# Shaping a nanobody against a DUF695 domain

An aspartate on a helix marks this site: the starting nanobody meets it with an arginine, a leucine and an isoleucine, one from each of its three binding loops. The target is a DUF695 domain-containing protein from Roseobacteraceae.

Target sequence: MKVNFYVIQRYLSWLTEGRGASNPETIDDWETYEVDMDAMIREARQNGDEDLLMLAIDSLVADPDGRIDEFVGHVYAFTDEDLGDLFSHAFEYIWPDAVLSAPGEGPDYQFVPMSDEEWAARKGG

Starting nanobody: QVQLQESGGGLVQPGGSLRLSCAASGLTTDRYIMGWFRQAPGKEREFVAMILWSEGLTDYADSVKGRFTISRDNGKNTVYLQMDSLKPEDTAVYYCAATTEISPQYRRPESYDSWGQGTQVTVSS

The predicted pose of the binder on its target:
């Protein structure tokens, strides 16, 4: 299934380009990121994108396959593993009653650039 | 409670097509997943396809990708499974399932709390 890369990038930018991510020594201190996590999910809920975001994060954590690097700016050289750990914590923090997929068992999504019109047309009704 | 009714099963020759329907009633929200599962004699129920209703996101088992298409009827709580290029291995009872508890584990039957009665699909060689 194709998902609009720019929509997901906007949400994840709270974590990858926010206050916590500006210092590489904080990547293992995920409580520092909770303000960014709260901002991310607040925006997703306001836009009706909460379920989309949940499944997108699960897909990236369960099967990174180099895709996490596509969302990250080049300000810091965080590894896919470090960002995968951050995304896993964000999932558990935001949706404590949900369970992440096992490696390789997550949603099989392709994140592709789309215009707002292309993305809206995909949703249909 | 959510009630699900499948229809459209039958007998078809290899390479033929069928379209299954699943009508849902009792849903009070548009935040739900509908899925198709199948069970061949002596086998466990296996995932076929899903749709996240509100977003229109879909996923498929590898064994049916490119041959089966899940879709929804805008304005109704009805999903369809178009099955093309049918093979003897597709012979099974096909079940519609639904849940309002959104989860990445939508390939697992235990993630669904409402089930239809099933419709038989037989692909004769």
């Amino acid at each position: 299934m194709k998902v609009n890369f720019y929509v997901i990038q906007r949400y994840l930018s709270w974590l990858t380009e926010g206050r916590g991510a500006s210092n590489p020594e904080t990547i293992d201190d995920w409580e520092t990121y909770e303000v960014d996590m709260d901002a991310m999910i607040r925006e997703a809920r306001q836009n009706g994108d909460e379920d989309l975001l949940m499944l997108a994060i699960d897909s990236l954590v369960a099967d990174p396959d180099g895709r996490i690097d596509e969302f990250v700016g080049h300000v810091y050289a965080f590894t896919d593993e470090d960002l995968g750990d951050l995304f896993s914590h964000a999932f558990e923090y935001i949706w404590p009653d949900a369970v992440l997929s096992a490696p390789g068992e997550g949603p099989d999504y392709q994140f592709v650039p789309m215009s707002d019109e292309e993305w809206a047309a995909r949703k249909g009704g | 409670q959510v009630q699900l009714q499948e229809s459209g099963g039958g007998l078809v020759q290899p390479g033929g097509s069928l379209r299954l329907s699943c009508a849902a009633s009792g849903l009070t929200t548009d935040r739900y997943i509908m899925g198709w599962f199948r069970q061949a004699p002596g086998k466990e129920r296996e995932f076929v396809a899903m749709i996240l209703w509100s977003e229109g996101l879909t996923d498929y088992a590898d064994s049916v990708k490119g041959r089966f298409t899940i879709s929804r009827d805008n304005g109704k709580n009805t999903v369809y499974l178009q099955m093309d290029s049918l093979k003897p291995e597709d012979t099974a009872v096909y079940y519609c399932a639904a849940t309002t508890e959104i989860s990445p584990q939508y390939r697992r039957p235990e993630s669904y709390d409402s089930w239809g009665q099933g419709t038989q699909v037989t692909v004769s060689s």

Numbering is sequential along each chain, with no antibody scheme. All structures and binding outcomes here are computed predictions, untested by experiment. Every swap is made in the binder, on the best design so far, called the baseline.

## 1. L52K/L57I/R107L

In CDR2, binder L52 rests on the site's aspartate, target D51, and binder L57 on target M1 and L52. In CDR3, R107 hydrogen-bonds to the backbone of target E105. With all three swapped, the design is predicted to bind far worse. No reliable pose emerges, so the damage cannot be traced to one swap.

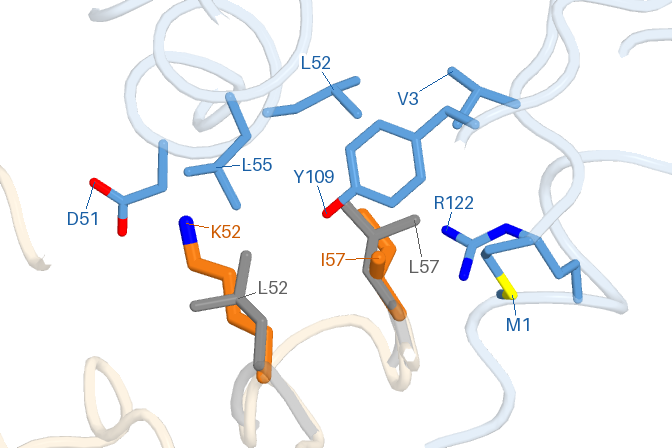
L57I and L52K laid onto the baseline pose near target M1, D51 and L52, with old side chains gray, new ones orange and target residues blue. The close-ups each come from a single predicted structure, whose polar contacts are dashed; a bond that most other predictions lack is treated as absent in the text.

## 2. P104Y/Y106D

Binder P104 nestles among target M54, L55, D58 and F91, while binder Y106 lies against target P107. The predicted effect is strongly negative, with no dependable placement. Tyrosine may be too large for the proline's niche, and aspartate replaces a packing ring with a charge.

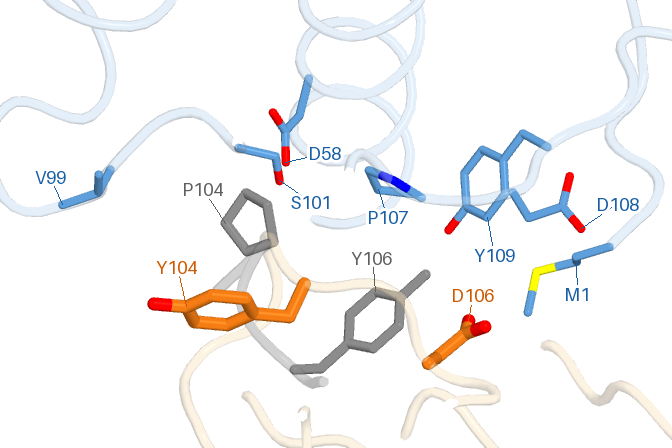
P104Y and Y106D with target D58, V99, P107 and D108.

## 3. L52I/P104F

Binder L52, which touches target D51, becomes its branched isomer, and P104, on the patch around target F91, becomes phenylalanine. By the model, this design is much less likely to bind, and its pose is uncertain. Both aromatic replacements of P104 fit the idea of a cramped niche, though neither is tested alone.

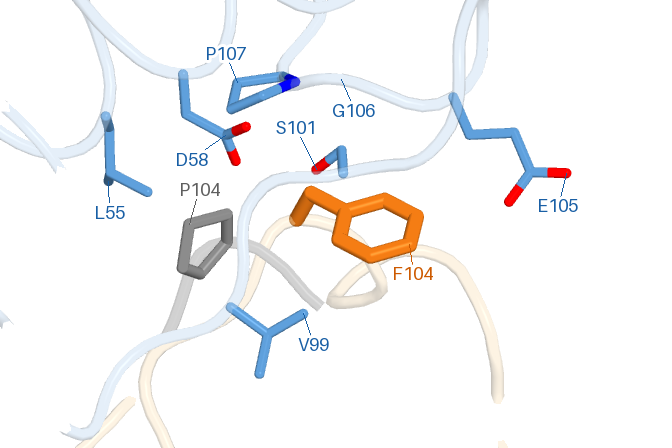
P104F with target L55, D58, V99 and S101.

## 4. L52Y/G56L

Two CDR2 residues grow: L52, against target D51, and G56, which only grazes target M1 and R122. The pair is predicted to be very damaging. The model settles on no complex, so crowding is only a guess at the cause.

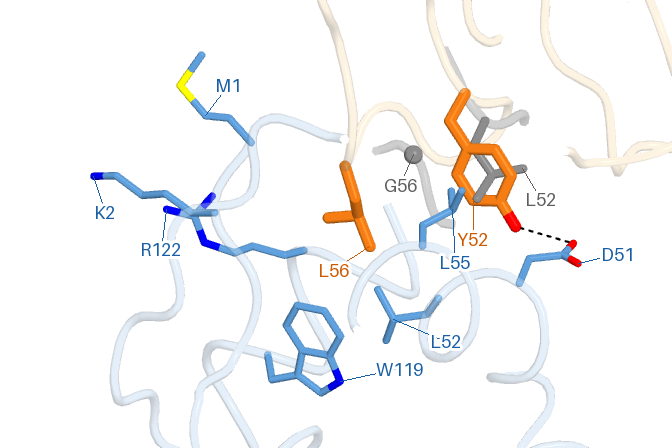
L52Y and G56L with target M1, D51, W119 and R122.

## 5. E55L/T58E

Binder E55 forms a salt bridge with target K123, touches target L52 and makes a backbone hydrogen bond to target R122, but sits near the like charge of target D49. Binder T58 skims target M1 and Y109. The modelled interface improves, and this design becomes the baseline.

The new L55 lies against target L52 and K123, and E58 against target M1. Binder L57 loses target L52, and binder D59 nears the acidic target D108. Removing a carboxylate beside target D49 plausibly outweighs the lost salt bridge, although the swaps are not separated.

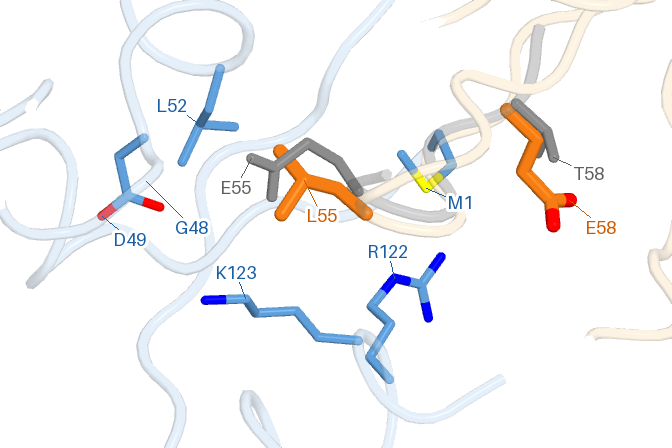
E55L and T58E with target M1, D49, L52 and K123.

## 6. G56F/E58T

Binder G56, scarcely touching target M1, gains a ring, and E58, resting on that methionine, returns to threonine. This design is predicted to bind better and is carried forward.

F56 covers target R122 and K123, whose long hydrocarbon stems probably suit a nonpolar partner. Binder L55 trades target K123 for target D51, binder L57 regains target L52, and binder D59 moves clear of the charge on target D108. Either swap may contribute.

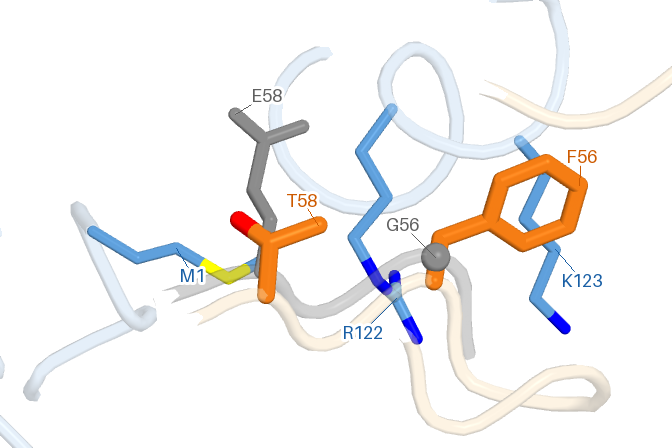
G56F and E58T with target M1, R122 and K123.

## 7. Q105R/R107K

Binder Q105 hydrogen-bonds to the backbone of target V99 and L100, and binder R107 now only brushes target E105. The swaps are predicted to be tolerated without gain, so the baseline stays.

R105 leans on target V99 and keeps the bond to L100, while K107 bonds to the backbone of target G106. Binder D59 and P104 gain hydrogen bonds, but D59 nears a like charge and P104 loses target L55. Gains and losses may cancel.

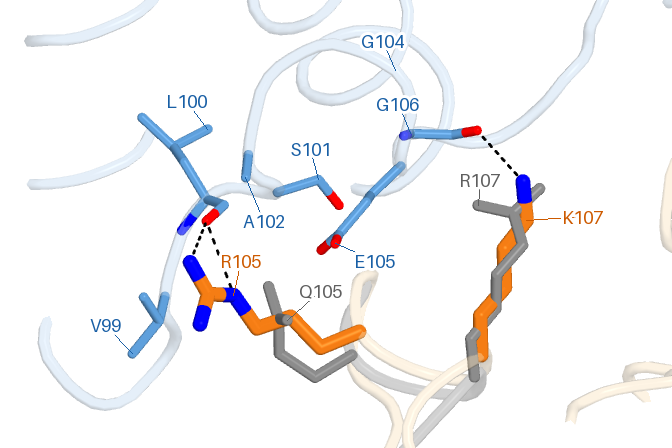
Q105R and R107K with target V99, L100, E105 and G106.

## 8. S103T/Q105R/R107K

The same two swaps, facing target V99, L100 and E105, are joined by one at binder S103, which grazes target M54 and L55. The predicted effect is positive, and all three enter the baseline.

R105 now lies along both target V99 and L100, still bonding to the latter, and K107 again bonds to target G106. Binder F56 reaches target G125, binder D59 bonds to the backbone of target D108 despite their like charges, and binder P104 keeps target L55. Only S103T separates this from design 7, yet threonine hardly touches the target. Its own contacts do not explain the gain; perhaps its branched side chain steadies CDR3.

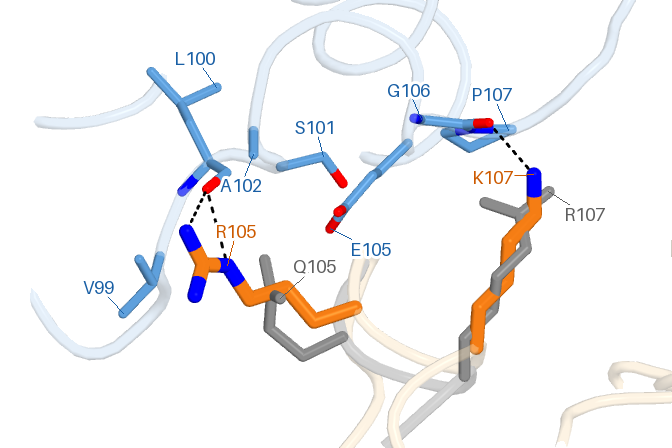
Q105R and R107K with target V99, L100, S101 and G106.

## 9. S54A/F56Q

Binder S54 has only glancing contact with target K123, while F56 rests on target K123 and G125. Predicted binding is about unchanged, and the baseline stands. A54 makes no lasting contact, but Q56 lies along target K123 and hydrogen-bonds to its backbone. A polar bond can apparently stand in for some of the ring's packing.

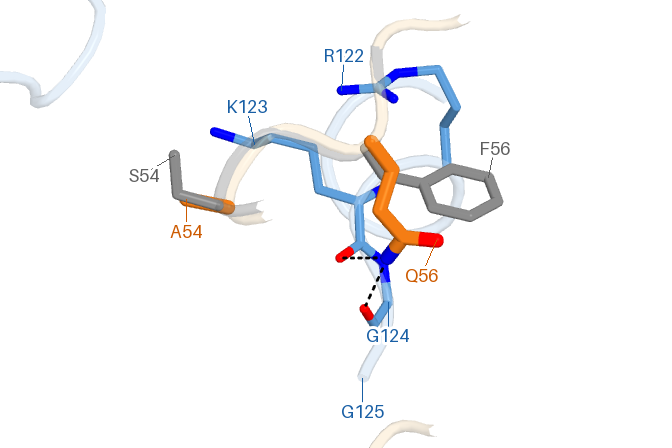
F56Q and S54A with target R122, K123 and G125.

## 10. P104A/R105N/S111N

Binder P104 fills its niche and makes a backbone hydrogen bond to target S101. Binder R105 lies on target V99 and L100, and binder S111 has no steady partner. The modelled interface deteriorates sharply, leaving no trustworthy pose. A smaller residue at 104 now fares as poorly as larger ones, suggesting that proline's shape and rigidity matter, though other swaps accompany each case.

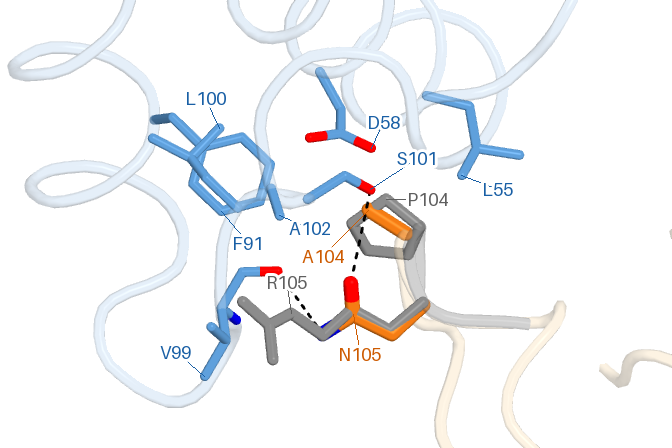
P104A and R105N with target L55, F91, V99 and L100.

## 11. L55Y/R105N

Binder L55 touches target D51 and L52 and makes a backbone hydrogen bond to target R122; binder R105 spans target V99 and L100. This design is predicted to bind worse and is set aside.

Y55 hydrogen-bonds to target G48 and D49 and reaches target L52, W119 and K123. N105 has only a bond to the backbone of target V99. The tyrosine's added contacts may not repay the lost R122 bond and arginine packing.

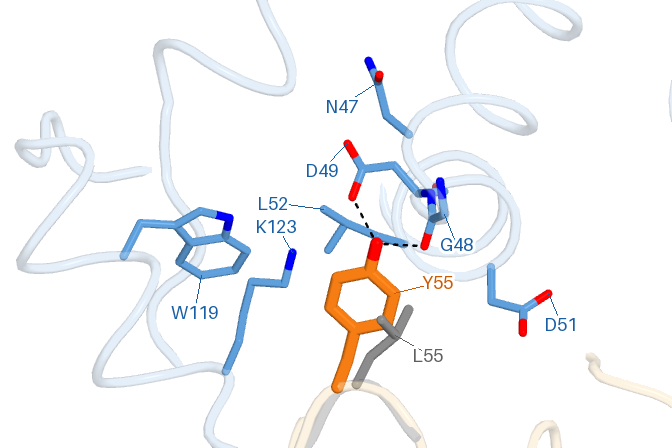
L55Y with target G48, D49, L52 and W119.

## 12. F56T/L57V

Two binder neighbours shrink: F56, on target K123 and G125, and L57, on target M1 and L52. The model finds binding far less likely.

T56 touches target G125 and bonds to the backbone of target R122, while V57 leaves both former partners for target Y109. Binder L55 loses target D51 and its bond to R122. The short, branched side chains seem to reseat CDR2 unfavorably.

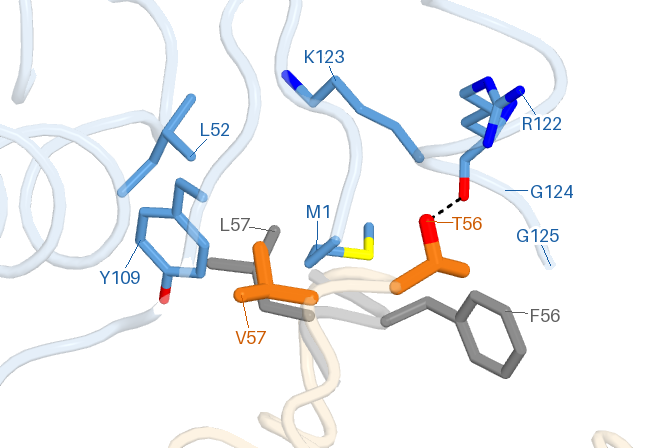
F56T and L57V with target M1, Y109, R122 and G125.

## 13. R31H/D59H

Binder R31, in CDR1, forms a salt bridge with target D51, and binder D59 bonds to the backbone of target D108 while sitting near its charge. Two histidines here are predicted to be highly damaging, and no pose is convincing. Histidine is shorter than arginine and mostly neutral, so a lost salt bridge is one plausible cause.

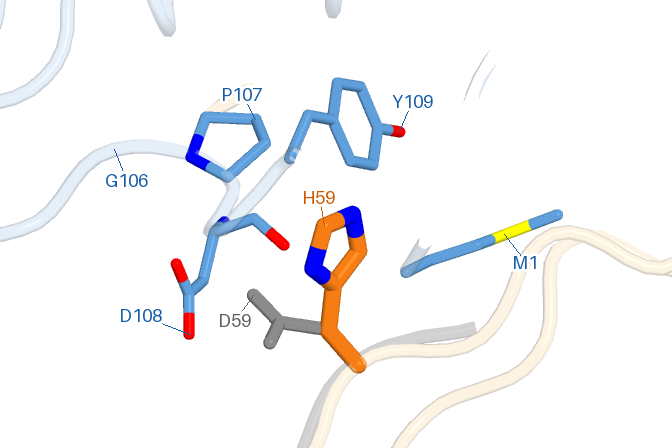
D59H overlaid on the baseline pose, with target P107, D108 and Y109.

## 14. L55M/D59F

Binder L55, on target D51 and L52, becomes methionine, and D59, beside target D108, becomes phenylalanine. The predicted effect is large and negative.

M55 touches target D49, L52 and K123, and F59 spreads over target M1, P107, D108 and Y109. However, the hydrogen bonds from binder positions 55, 59 and 107 vanish, and F56 leaves target K123. Relieving a repulsion probably does not cover those losses.

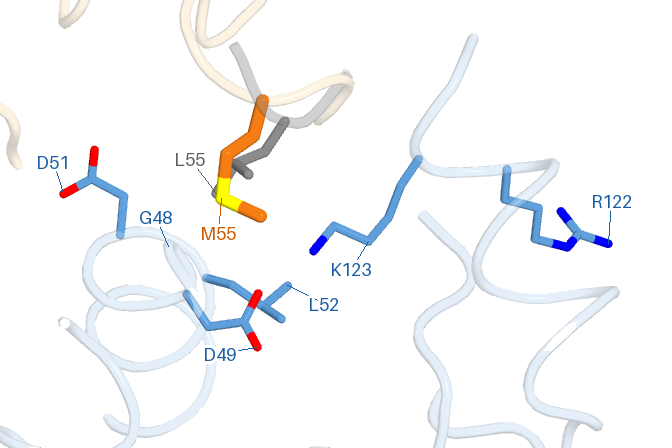
L55M with target D49, D51, L52 and K123.

## 15. L55Y/R105H

Rings replace binder L55, against target D51 and L52, and binder R105, against target V99 and L100. The design is predicted to bind much worse.

Y55 hydrogen-bonds to target D49, while H105 bonds to the backbone of target V99 and touches target S101. Binder F56, L57 and D59 each lose a contact. Only position 105 differs from design 11, so histidine appears to suit it less than asparagine in this setting, for reasons its own contacts do not reveal.

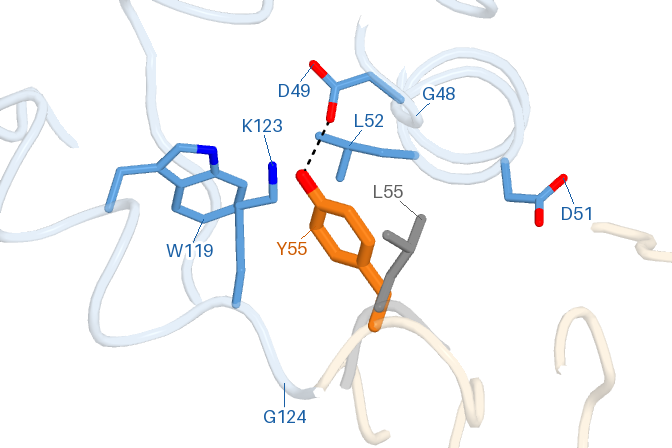
L55Y with target D49, L52, W119 and K123.

## 16. L57R/I102K/Y106S

Three binder packing residues turn polar: L57 on target M1 and L52, I102 on target D51, and Y106 on target P107. Binding becomes far less likely, by the model, which cannot place the nanobody reliably. Burying a charge beside methionine and leucine may be costly, as may giving up the tyrosine ring.

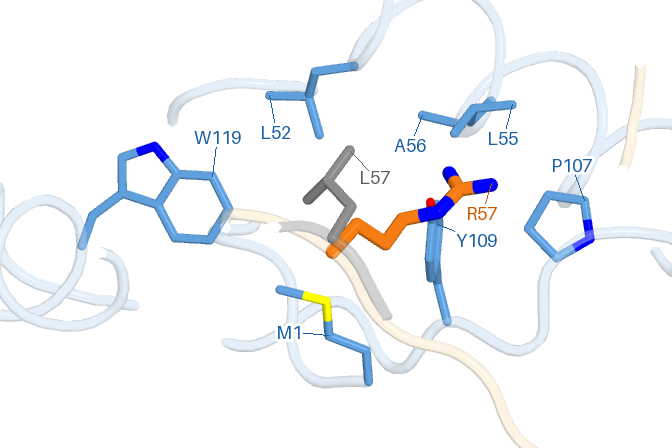
L57R laid onto the baseline pose, with target M1, L52 and Y109.

## 17. S54F/L57I/T58F

Binder S54 skims target K123, binder T58 skims target M1 and Y109, and binder L57 rests on target M1 and L52. The modelled interface deteriorates greatly.

F54 merely brushes target G48, I57 keeps its partners and adds target Y109, and F58 meets target M1. Meanwhile, binder L55 loses target D51 and the R122 bond, and F56 loses target K123. The changed shapes may displace these neighbours.

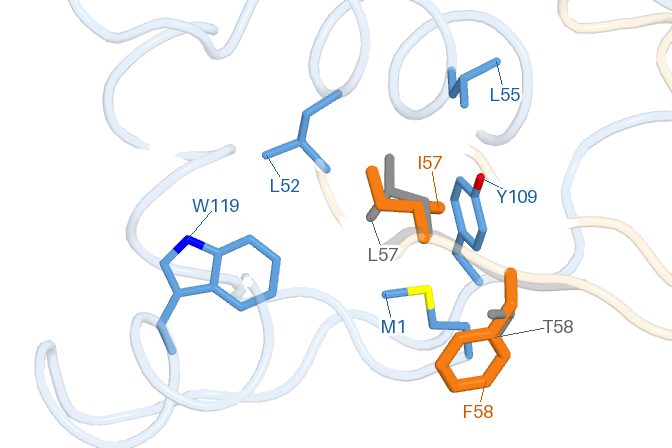
L57I and T58F with target M1, L52 and Y109.

## 18. L57F/I102Y

Aromatics replace binder L57, on target M1 and L52, and binder I102, on target D51. The swaps are predicted to be severely damaging, with no credible pose. Either ring may be too bulky for the space available.

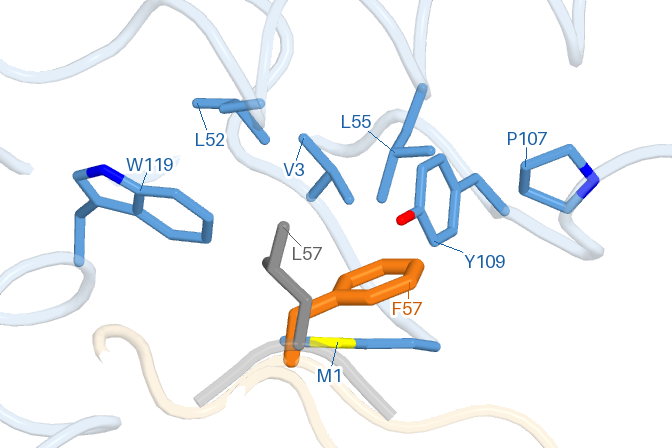
L57F overlaid on the baseline pose, with target M1, L52, Y109 and W119.

## What the target wants

Design 8 is the best overall. It carries E55L/G56F/S103T/Q105R/R107K, has a confidently modelled interface and is predicted to bind far better than the start.

Final nanobody: QVQLQESGGGLVQPGGSLRLSCAASGLTTDRYIMGWFRQAPGKEREFVAMILWSLFLTDYADSVKGRFTISRDNGKNTVYLQMDSLKPEDTAVYYCAATTEITPRYKRPESYDSWGQGTQVTVSS

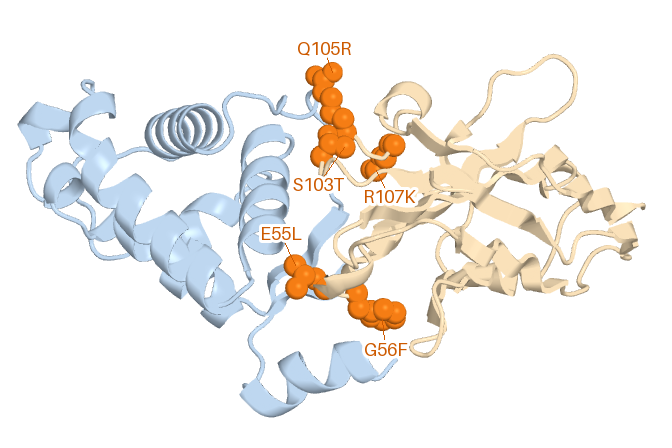
The final complex, with the target pale blue, the binder pale orange and side chains that differ from the start as orange spheres.

In the binder's CDR2, the predictions favor leucine at 55, uncharged beside target D49 and D51, and leucine at 57 against target M1 and L52. Position 56 suits a side chain that can lie along target K123, either phenylalanine or glutamine.

In CDR3, they favor proline at 104 in the niche of target M54, L55, D58 and F91. Threonine at 103 helps in company with R105 and K107, whose long side chains donate hydrogen bonds to the target's loop backbone. Binder I102 and Y106 supply packing on target D51 and P107, and binder R31, K65 and R108 form salt bridges with target D51, D108 and E105, respectively.

The predictions argue against replacing binder R31, L52, L57, D59, I102, P104 or Y106, and against tyrosine or methionine at 55, though each warning rests on combined swaps. Above all, they disfavor added bulk that gains contacts at one position while costing its neighbours their packing and backbone hydrogen bonds.